A binder for this site on the D-aminoacyl-tRNA deacylase of Ignisphaera aggregans had to satisfy a surface made mostly of loops, where acidic and basic side chains lay among exposed backbone groups and scattered hydrophobic patches. Covering a polar group costs it its water, so the problem was to bury surface while giving those groups new partners. The starting design was a helical minibinder of 91 residues.

Target sequence: MDSYIEYLVAFSVNDPAGKGIAEAFIDIAHCNKIDYIPIIDLKTEALYLCKDLKSIIVGFNEDVLFFDFLENVKDVKYFIILSRHTSESRMPSLTTHVPGNPWGKNVAGGEPWEMPPANPILMWYFLKEFNIQCDRHNLMEFKRSYEVTHHGPTSITRPITFVEIGSSEKEWRMVNAHRAVAFTVIEGIKKMLTNIYSSEPCIVSIGFGGTHYAPLFTRRAIEYNECYGHIIPNYVIKELGLEDIRSIAIKAINATPKVKRIVIEKMKSEVKKAIASIAKEQGLDIISY

Starting binder sequence: MPIEDMNLAQLKAEVVRLADQVEIAAQMIGLVEEGEITPGSPAWRDSKERIAEILGTDDFDGVESDDDLEKFFRRKADEHVAAGNRIKALQ

Predicted complex (target, then binder):
């Protein structure tokens, strides 16, 4: 059987969290260092083949915000980016999100108005696995949640998922956190590979509203088996007129294959109606707070 | 150093630094909107101290109100756009 690669796991070699997770992944999964693979025509700082996971792990010198060049990689279905997370709270955290700029600002890499495809089922597996791995690695004080859609890379046409350790230099260098996230990513990939033959494990959903760590949508993912990719926060929504909100709702739907539901947190009635109208036009369930 | 005087490597590092500052400002704006922190409160001062430790020392010390925070956010977003445009001009 030919080695078929489905997942590219990427990190910046200059990121202590991303690098630490990648090194743990390579060790746990017994990945083999390789010098070359035809599907990558890019300069790499690290390249490992993880056959049993249909995955490669690739290190680059660039910051993850500049990983738009991953679009040049051939024949890979999914991207996973291992990264640090910085937070004003310094709360130790494990998070997952899809990148994107759901507004007219080119904030933190990427391009304005660009929302790459999400992988909501993979993100849901990561979110649930965070709890297991935090227990196993004595990290129960770590917050485990989604983050809203933000930053680059955005010029990517295949599903792309960030997995991050936050929120400061201390946590970024914690070896047990590296291992917890590496096990999380490995288990998520395994579940996706076996899920090819089973029914949908969760209700594919889009979130509108709320704050950066998406507390409502994180809770609903656990309690109601909703799997989120794109989550558009209040600080973005407040900057947009109604036509831009409609446009972003359409972009989020188009970036979320097999989406079934839009969940709308408390916000101004006119904004809710605009989002709900788009959801109805697309035949989606609506849950509104 | 002014963005005009930076080489490509310095500009890329500056974009990363600006991205962190913009993201932290957005997080803090969200906390204010939810009522989790209020300008002038102990929680507000604690947030500023934590941010200073994460980013090192910077111009966040002067951010004392909702309006200051919004201005900081917009200024950093504008600086990010300027740095990105400079990168494109050099490539």
């Amino acid at each position: 059987m030919d080695s078929y690669i489905e997942y590219l796991v990427a990190f910046s070699v200059n990121d202590p969290a991303g690098k630490g997770i990648a090194e743990a992944f390579i060790d746990i999964a017994h990945c083999n260092k390789i010098d070359y693979i035809p599907i990558i025509d890019l300069k790499t700082e690290a390249l490992y083949l993880c056959k049993d996971l249909k995955s490669i792990i690739v290190g680059f010198n660039e910051d993850v915000l500049f990983f738009d060049f991953l679009e040049n990689v051939k024949d890979v279905k999914y991207f996973i980016i291992l990264s640090r997370h910085t937070s004003e709270s310094r709360m130790p955290s494990l998070t997952t999100h899809v990148p994107g700029n759901p507004w007219g600002k080119n904030v933190a890499g990427g391009e304005p108005w660009e929302m790459p495809p999400a992988n909501p089922i993979l993100m849901w597996y990561f979110l649930k696995e965070f709890n297991i791995q935090c227990d196993r690695h004595n990290l129960m004080e770590f917050k485990r949640s989604y983050e809203v859609t933000h930053h680059g890379p955005t010029s990517i046409t295949r599903p792309i998922t960030f997995v991050e350790i936050g929120s400061s230099e201390k946590e970024w260098r914690m070896v047990n956190a590296h291992r917890a996230v590496a096990f999380t990513v490995i288990e998520g990939i395994k579940k996706m590979l076996t899920n090819i033959y089973s029914s949908e494990p969760c209700i594919v959903s889009i979130g509108f509203g709320g704050t950066h760590y998406a507390p409502l949508f994180t809770r609903r993912a656990i309690e109601y088996n909703e799997c989120y990719g794109h989550i558009i926060p209040n600080y973005v929504i407040k900057e947009l007129g109604l036509e831009d909100i409609r446009s972003i709702a359409i972009k989020a739907i188009n970036a979320t294959p097999k989406v079934k539901r839009i969940v709308i947190e408390k916000m101004k009635s006119e904004v809710k109606k605009a989002i709900a109208s788009i959801a109805k036009e697309q035949g989606l369930d609506i849950i509104s707070y | 150093m002014p963005i005009e005087d930076m080489n490509l490597a310095q500009l890329k590092a500056e974009v990363v630094r600006l991205a962190d500052q913009v993201e932290i400002a957005a997080q803090m704006i969200g906390l204010v909107e939810e009522g989790e922190i209020t300008p002038g409160s102990p929680a507000w001062r604690d947030s500023k101290e934590r941010i200073a430790e994460i980013l090192g020392t910077d111009d966040f010390d002067g951010v004392e109100s909702d309006d200051d925070l919004e201005k900081f956010f917009r200024r950093k977003a504008d600086e990010h756009v300027a740095a990105g445009n400079r990168i494109k001009a050099l490539q």

All structures and binding effects described here were computed, and none was measured in an experiment. Binder helix 1 ran from the target's Phe66 past Arg84 and His212 to Lys238. Helix 2 faced the target loop around Glu88 and Arg90, and helix 3 faced the loop around Val107. Each variant was built on, and compared with, the best design up to that point, called the parent sequence.

Replacing Arg50 with Phe and Ile54 with Met, both in binder helix 2, gave a predicted gain. Arg50 had formed a salt bridge with the target's Glu88 and a hydrogen bond to its backbone. Phe50 gave these up and lay against Glu88, Ser89 and Arg90, while Met54 reached the target's Ser168 in place of the Glu88 and Arg90 that Ile54 had touched. Even charged side chains have hydrocarbon stems that a ring can cover, which may have helped, although neither replacement could be credited alone. This variant became the parent sequence.

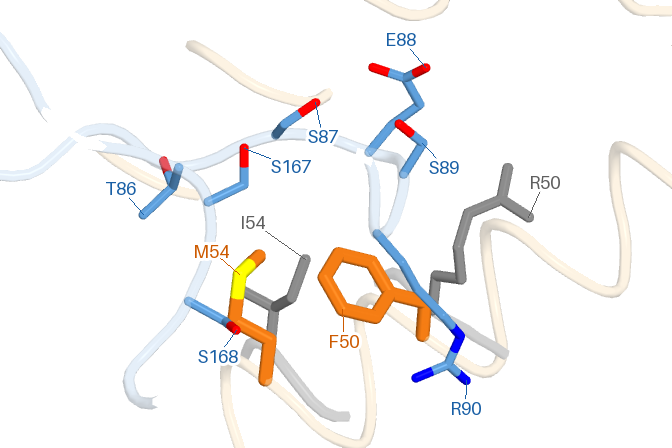
Arg50 to Phe and Ile54 to Met beside target Glu88, Arg90 and Ser168, with old side chains in gray, new ones in orange and target residues in blue. Each close-up shows one of several predicted models, with close polar atoms joined by dashes; only those that persist from model to model count as bonds in the text.

Ala19 to Gly, in helix 1, made the design less likely to bind, by the model. The alanine methyl group had rested on the target's Ala108, and glycine kept no lasting contact. The binder's His80 also lost its contact with target Val107 and its hydrogen bond to the Gly109 backbone, suggesting that the fit along this loop had loosened in this parent sequence. Ala19 stayed.

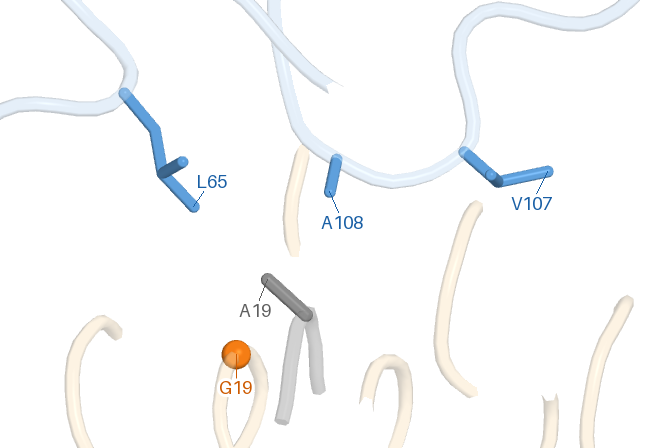
Ala19 to Gly near target Leu65, Val107 and Ala108.

Glu33 to His in helix 1, together with Met54 to His in helix 2, produced a large predicted loss. Glu33 had paired with the target's Lys238, and Met54 had touched Ser168. A mostly neutral histidine can replace neither a negative charge nor a flexible hydrophobic chain, but the variant could not be placed reliably on the target, so the cause remained open. Both replacements were dropped.

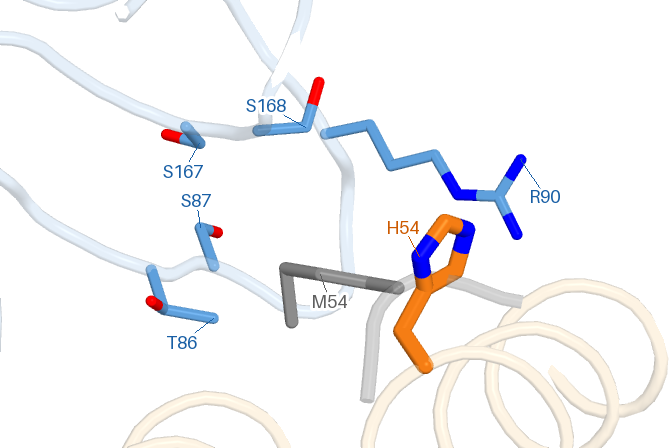
Met54 to His near target Thr86, Arg90 and Ser168.

With Glu53 to Gln, in helix 2, the design was far less likely to bind, by the model. Glutamine has nearly the shape of glutamate without the charge, and the salt bridge to the target's Arg90 vanished with nothing in its place. Binder Phe50 also came away from target Ser89, and Met54 from Ser168. The charge pair therefore appeared to hold this part of the helix against the target, and Glu53 was retained.

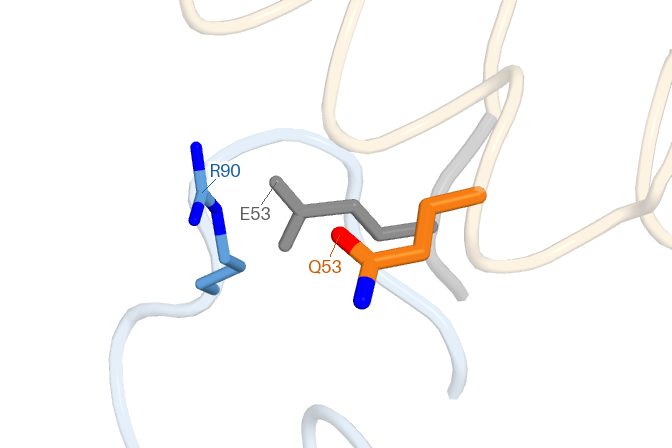
Glu53 to Gln opposite target Arg90.

Changing Ala26 to Lys in helix 1 led to a large predicted loss. The small alanine had sat against the target's Tyr235, whereas the lysine variant yielded no dependable complex to inspect. A long, charged side chain plausibly could not fit where a methyl group met an aromatic ring. The parent sequence was unchanged.

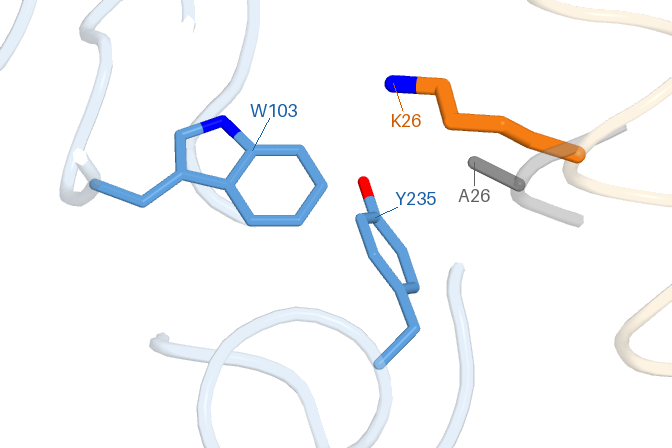
Ala26 to Lys beside target Trp103 and Tyr235.

His80 to Asn, in helix 3, brought a large predicted gain. Histidine had touched the target's Val107 and Ala108 and hydrogen-bonded to the backbone of Gly109. Asparagine kept the Val107 contact and bonded to the backbone of Ala108 instead, while the neighboring binder Val81 came into contact with Asn106 and Val107. A compact amide suits exposed backbone because it can both donate and accept hydrogen bonds, and it may have let the helix seat better on the loop. Asn80 was carried forward.

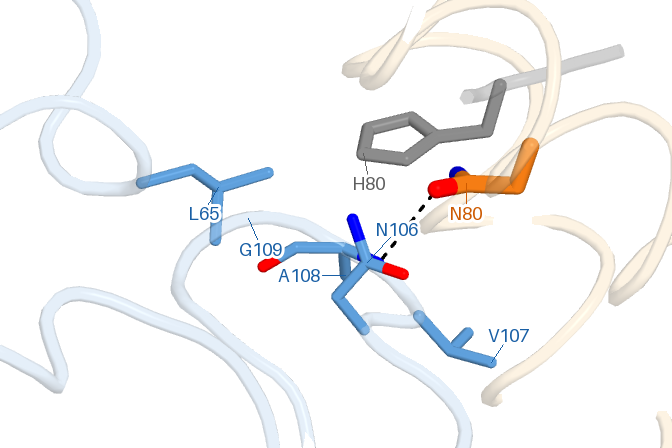
His80 to Asn against the target loop from Asn106 to Gly109.

Ala19 to Gly in helix 1, this time with Ala77 to Gly in helix 3, made the design more likely to bind, by the model. Gly19 only grazed the target's Ala108, on which the binder's Val15 now rested, and position 77 had only marginal contact with Val107 before and after. Removing the methyl groups may have let the helices settle around the loop, though the contacts offered little explanation. Gly19 had been unfavorable earlier, so its effect may have depended on Gly77, Asn80 or both. Both glycines entered the parent sequence.

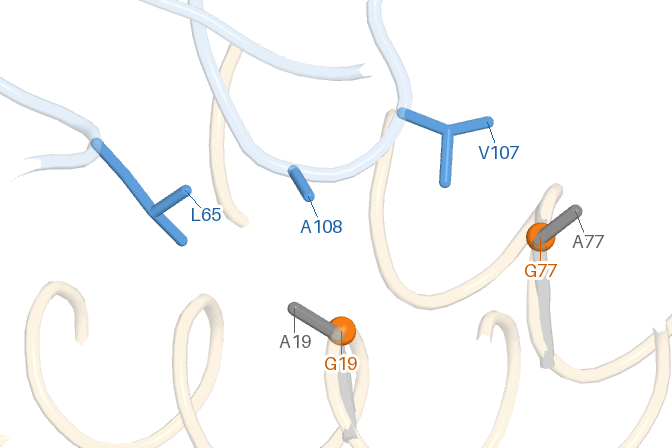
Ala19 to Gly and Ala77 to Gly near target Val107 and Ala108.

Lengthening Asp20 to Glu in helix 1 left predicted binding about the same. Both acids formed a salt bridge with the target's Arg84 and a hydrogen bond with Thr86, although glutamate no longer nestled against Thr86. The position seemed to tolerate either length when the carboxylate was preserved. Asp20 remained.

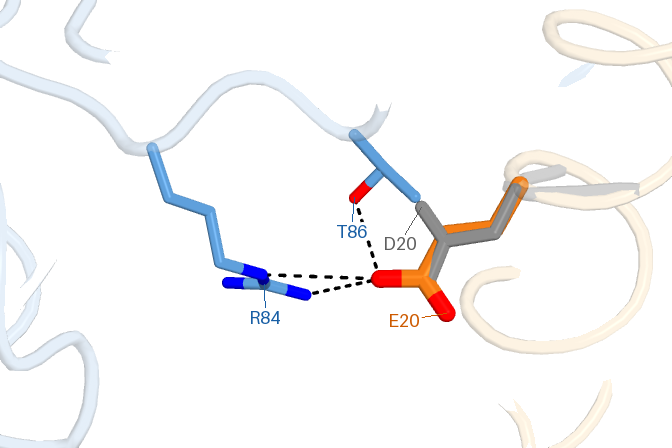
Asp20 to Glu with target Arg84 and Thr86.

Phe50 to Gln and Glu53 to Asp, made together in helix 2, gave a predicted loss. Asp53 preserved the salt bridge with the target's Arg90. Gln50, however, touched only Ser89, where phenylalanine had spanned Glu88, Ser89, Arg90 and Ser168, and binder Asp20 lost its hold on target Thr86. The reduced coverage was a likely cause, but an effect of the shorter acid could not be excluded. Neither replacement was kept.

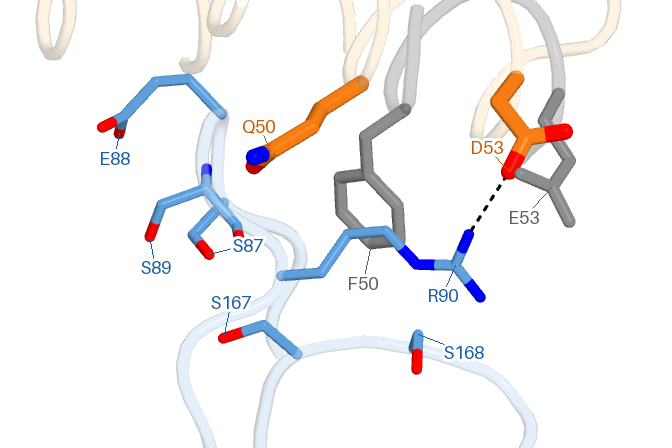
Phe50 to Gln and Glu53 to Asp near target Glu88, Ser89, Arg90 and Ser168.

The variant with Gln27 to Tyr, in helix 1, was less likely to bind, by the model. Glutamine had hydrogen-bonded to the backbone of the target's Thr86 and Glu88, and to Tyr213. Tyrosine still lay against Ser87, His212 and Tyr213, added a contact with His85 and bonded to His212, but the original hydrogen bonds were gone. The ring apparently could not make up for an amide that linked separate target loops, and Gln27 stayed.

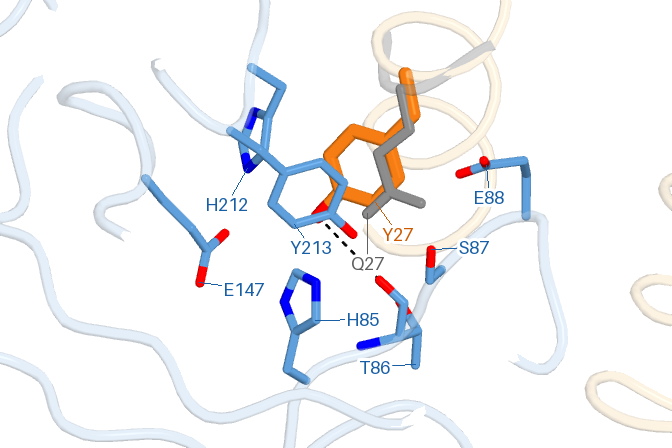
Gln27 to Tyr among target His85, Thr86, Glu88, His212 and Tyr213.

A predicted loss followed Val15 to Tyr in helix 1. Tyrosine kept valine's contacts with the target's Phe66 and Ala108, reached Leu65 and Gly109 as well, and hydrogen-bonded to the Gly109 backbone. Meanwhile, binder Val81 and Asn85 in helix 3 both lost touch with target Asn106. The larger side chain may have gained its contacts by disturbing those of another helix. Valine was retained.

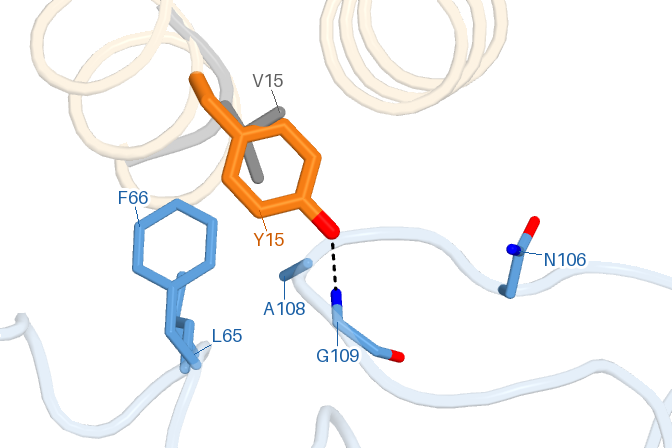
Val15 to Tyr near target Leu65, Phe66, Ala108 and Gly109.

Combining Gly30 to Trp in helix 1 with Asn80 to Phe in helix 3 made the design far less likely to bind, by the model. Gly30 had only brushed the target's Thr211, and Asn80 had bonded to the Ala108 backbone, which a phenylalanine side chain cannot do. Either large ring might also have caused crowding, but no trustworthy arrangement of the complex emerged to show it. The variant was set aside.

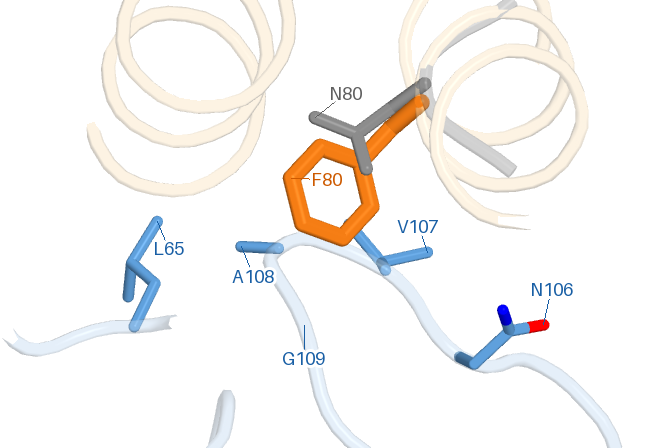
Asn80 to Phe near target Val107 and Ala108, with the variant laid onto the pose of its parent sequence.

Gln27 to Asn in helix 1, paired with Asn80 to Phe in helix 3, resulted in a large predicted loss. Again the binder's placement was uncertain. Asn27 kept an amide but may have been too short to reach the target's Thr86 and Glu88 backbone. Phe80 was common to this variant and the previous one, which made it a suspect, though it was never tested alone. The parent sequence stood.

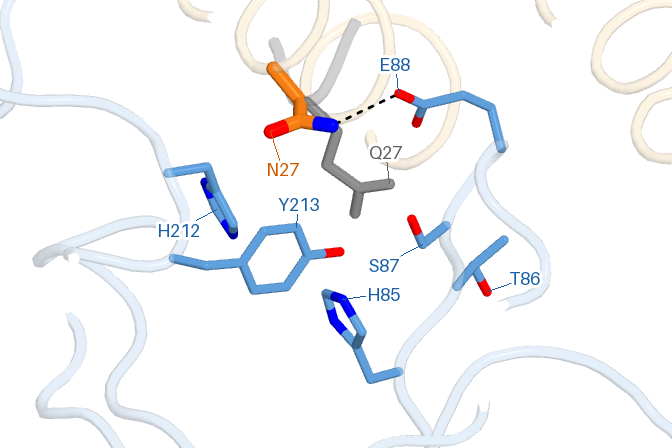
Gln27 to Asn near target Thr86, Glu88, His212 and Tyr213.

Phe50 to Asp, in helix 2, gave a predicted loss. Aspartate made no persistent contact with the target, giving up the ring's coverage of Glu88, Ser89, Arg90 and Ser168, and binder Ile51 also parted from Glu88. Repulsion from the target's Glu88 may have contributed. Together with the Gln50 variant, this suggested that the position benefited from a broad hydrophobic face, and Phe50 was kept.

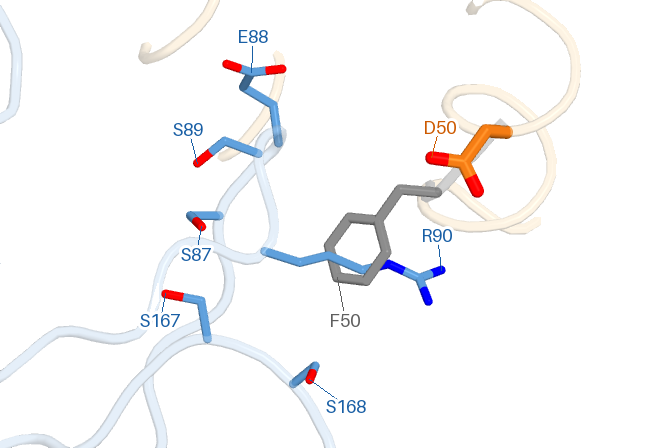
Phe50 to Asp beside target Glu88, Ser89, Arg90 and Ser168.

Glu23 to Tyr with Leu31 to Met, both in helix 1, produced no clear change in predicted binding. Glu23 had hydrogen-bonded to the target's His85 and His150, but lay close to the like charges of Glu147 and Glu164. Tyr23 shed both the bonds and the repulsion and lay against Val107, Ala108, His150 and Tyr235. Met31 touched target Glu88 as leucine had. Benefits and costs may have canceled, and neither replacement was adopted.

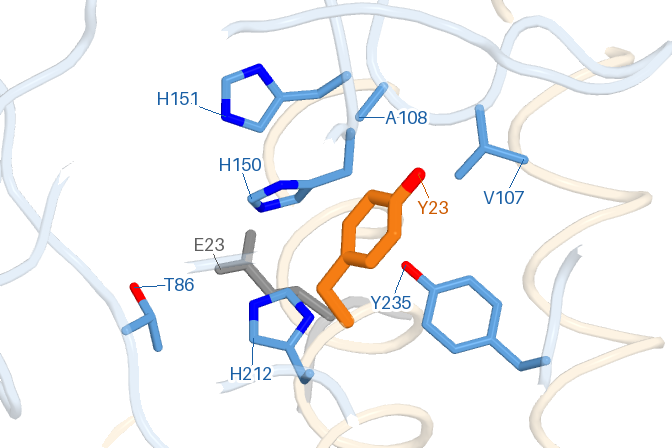
Glu23 to Tyr near target Val107, Ala108, His150 and Tyr235.

After Lys12 to Gln in helix 1, the design was about as likely to bind, by the model. Both side chains leaned on the target's Phe66, suggesting that the contact relied on their hydrocarbon portion more than on charge. Lys12 stayed.

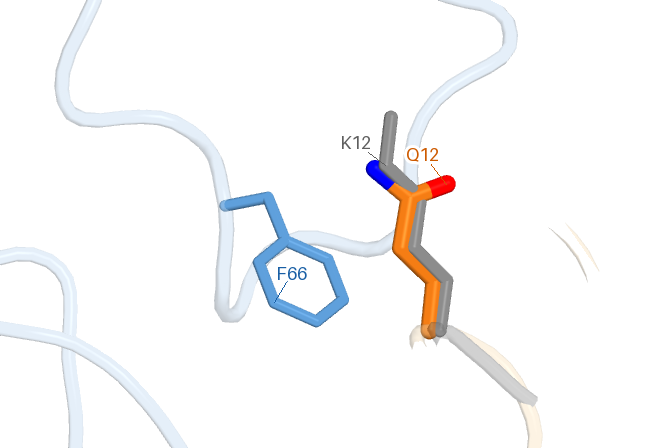
Lys12 to Gln against target Phe66.

The best design overall carried Ala19 to Gly, Arg50 to Phe, Ile54 to Met, Ala77 to Gly and His80 to Asn. Its interface was modelled with confidence, and it showed a large predicted gain over the starting design.

Final binder sequence: MPIEDMNLAQLKAEVVRLGDQVEIAAQMIGLVEEGEITPGSPAWRDSKEFIAEMLGTDDFDGVESDDDLEKFFRRKGDENVAAGNRIKALQ

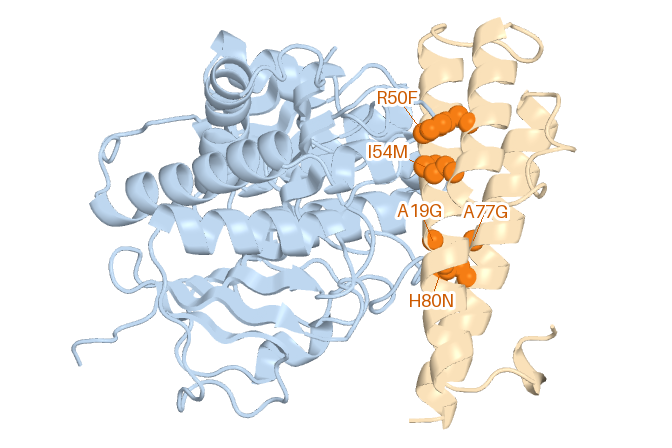
The final complex, with the target in pale blue, the binder in pale orange and the side chains that differ from the start as orange spheres.

For this target, the predictions favored amides where the binder met loop backbone: Gln27 against target Thr86 and Glu88, and Asn80 against Ala108. They favored an acid at binder position 53 for the target's Arg90, and accepted either acid at position 20 for Arg84. Phe50, accompanied by Met54, provided hydrophobic cover around target Glu88 to Arg90 and Ser168. Modest side chains suited binder position 15, beside target Phe66, and position 26, beside Tyr235, while glycines at 19 and 77 were favored as a pair in the presence of Asn80. Binder positions 12, 23 and 31 tolerated the replacements tried.

The predictions argued against neutralizing Glu53, putting Asp at 50, Lys at 26 or Tyr at 15 or 27, and, less conclusively, putting Phe at 80. Added bulk was best avoided wherever it cost hydrogen bonds to the target's backbone or disturbed the contacts of a neighboring helix.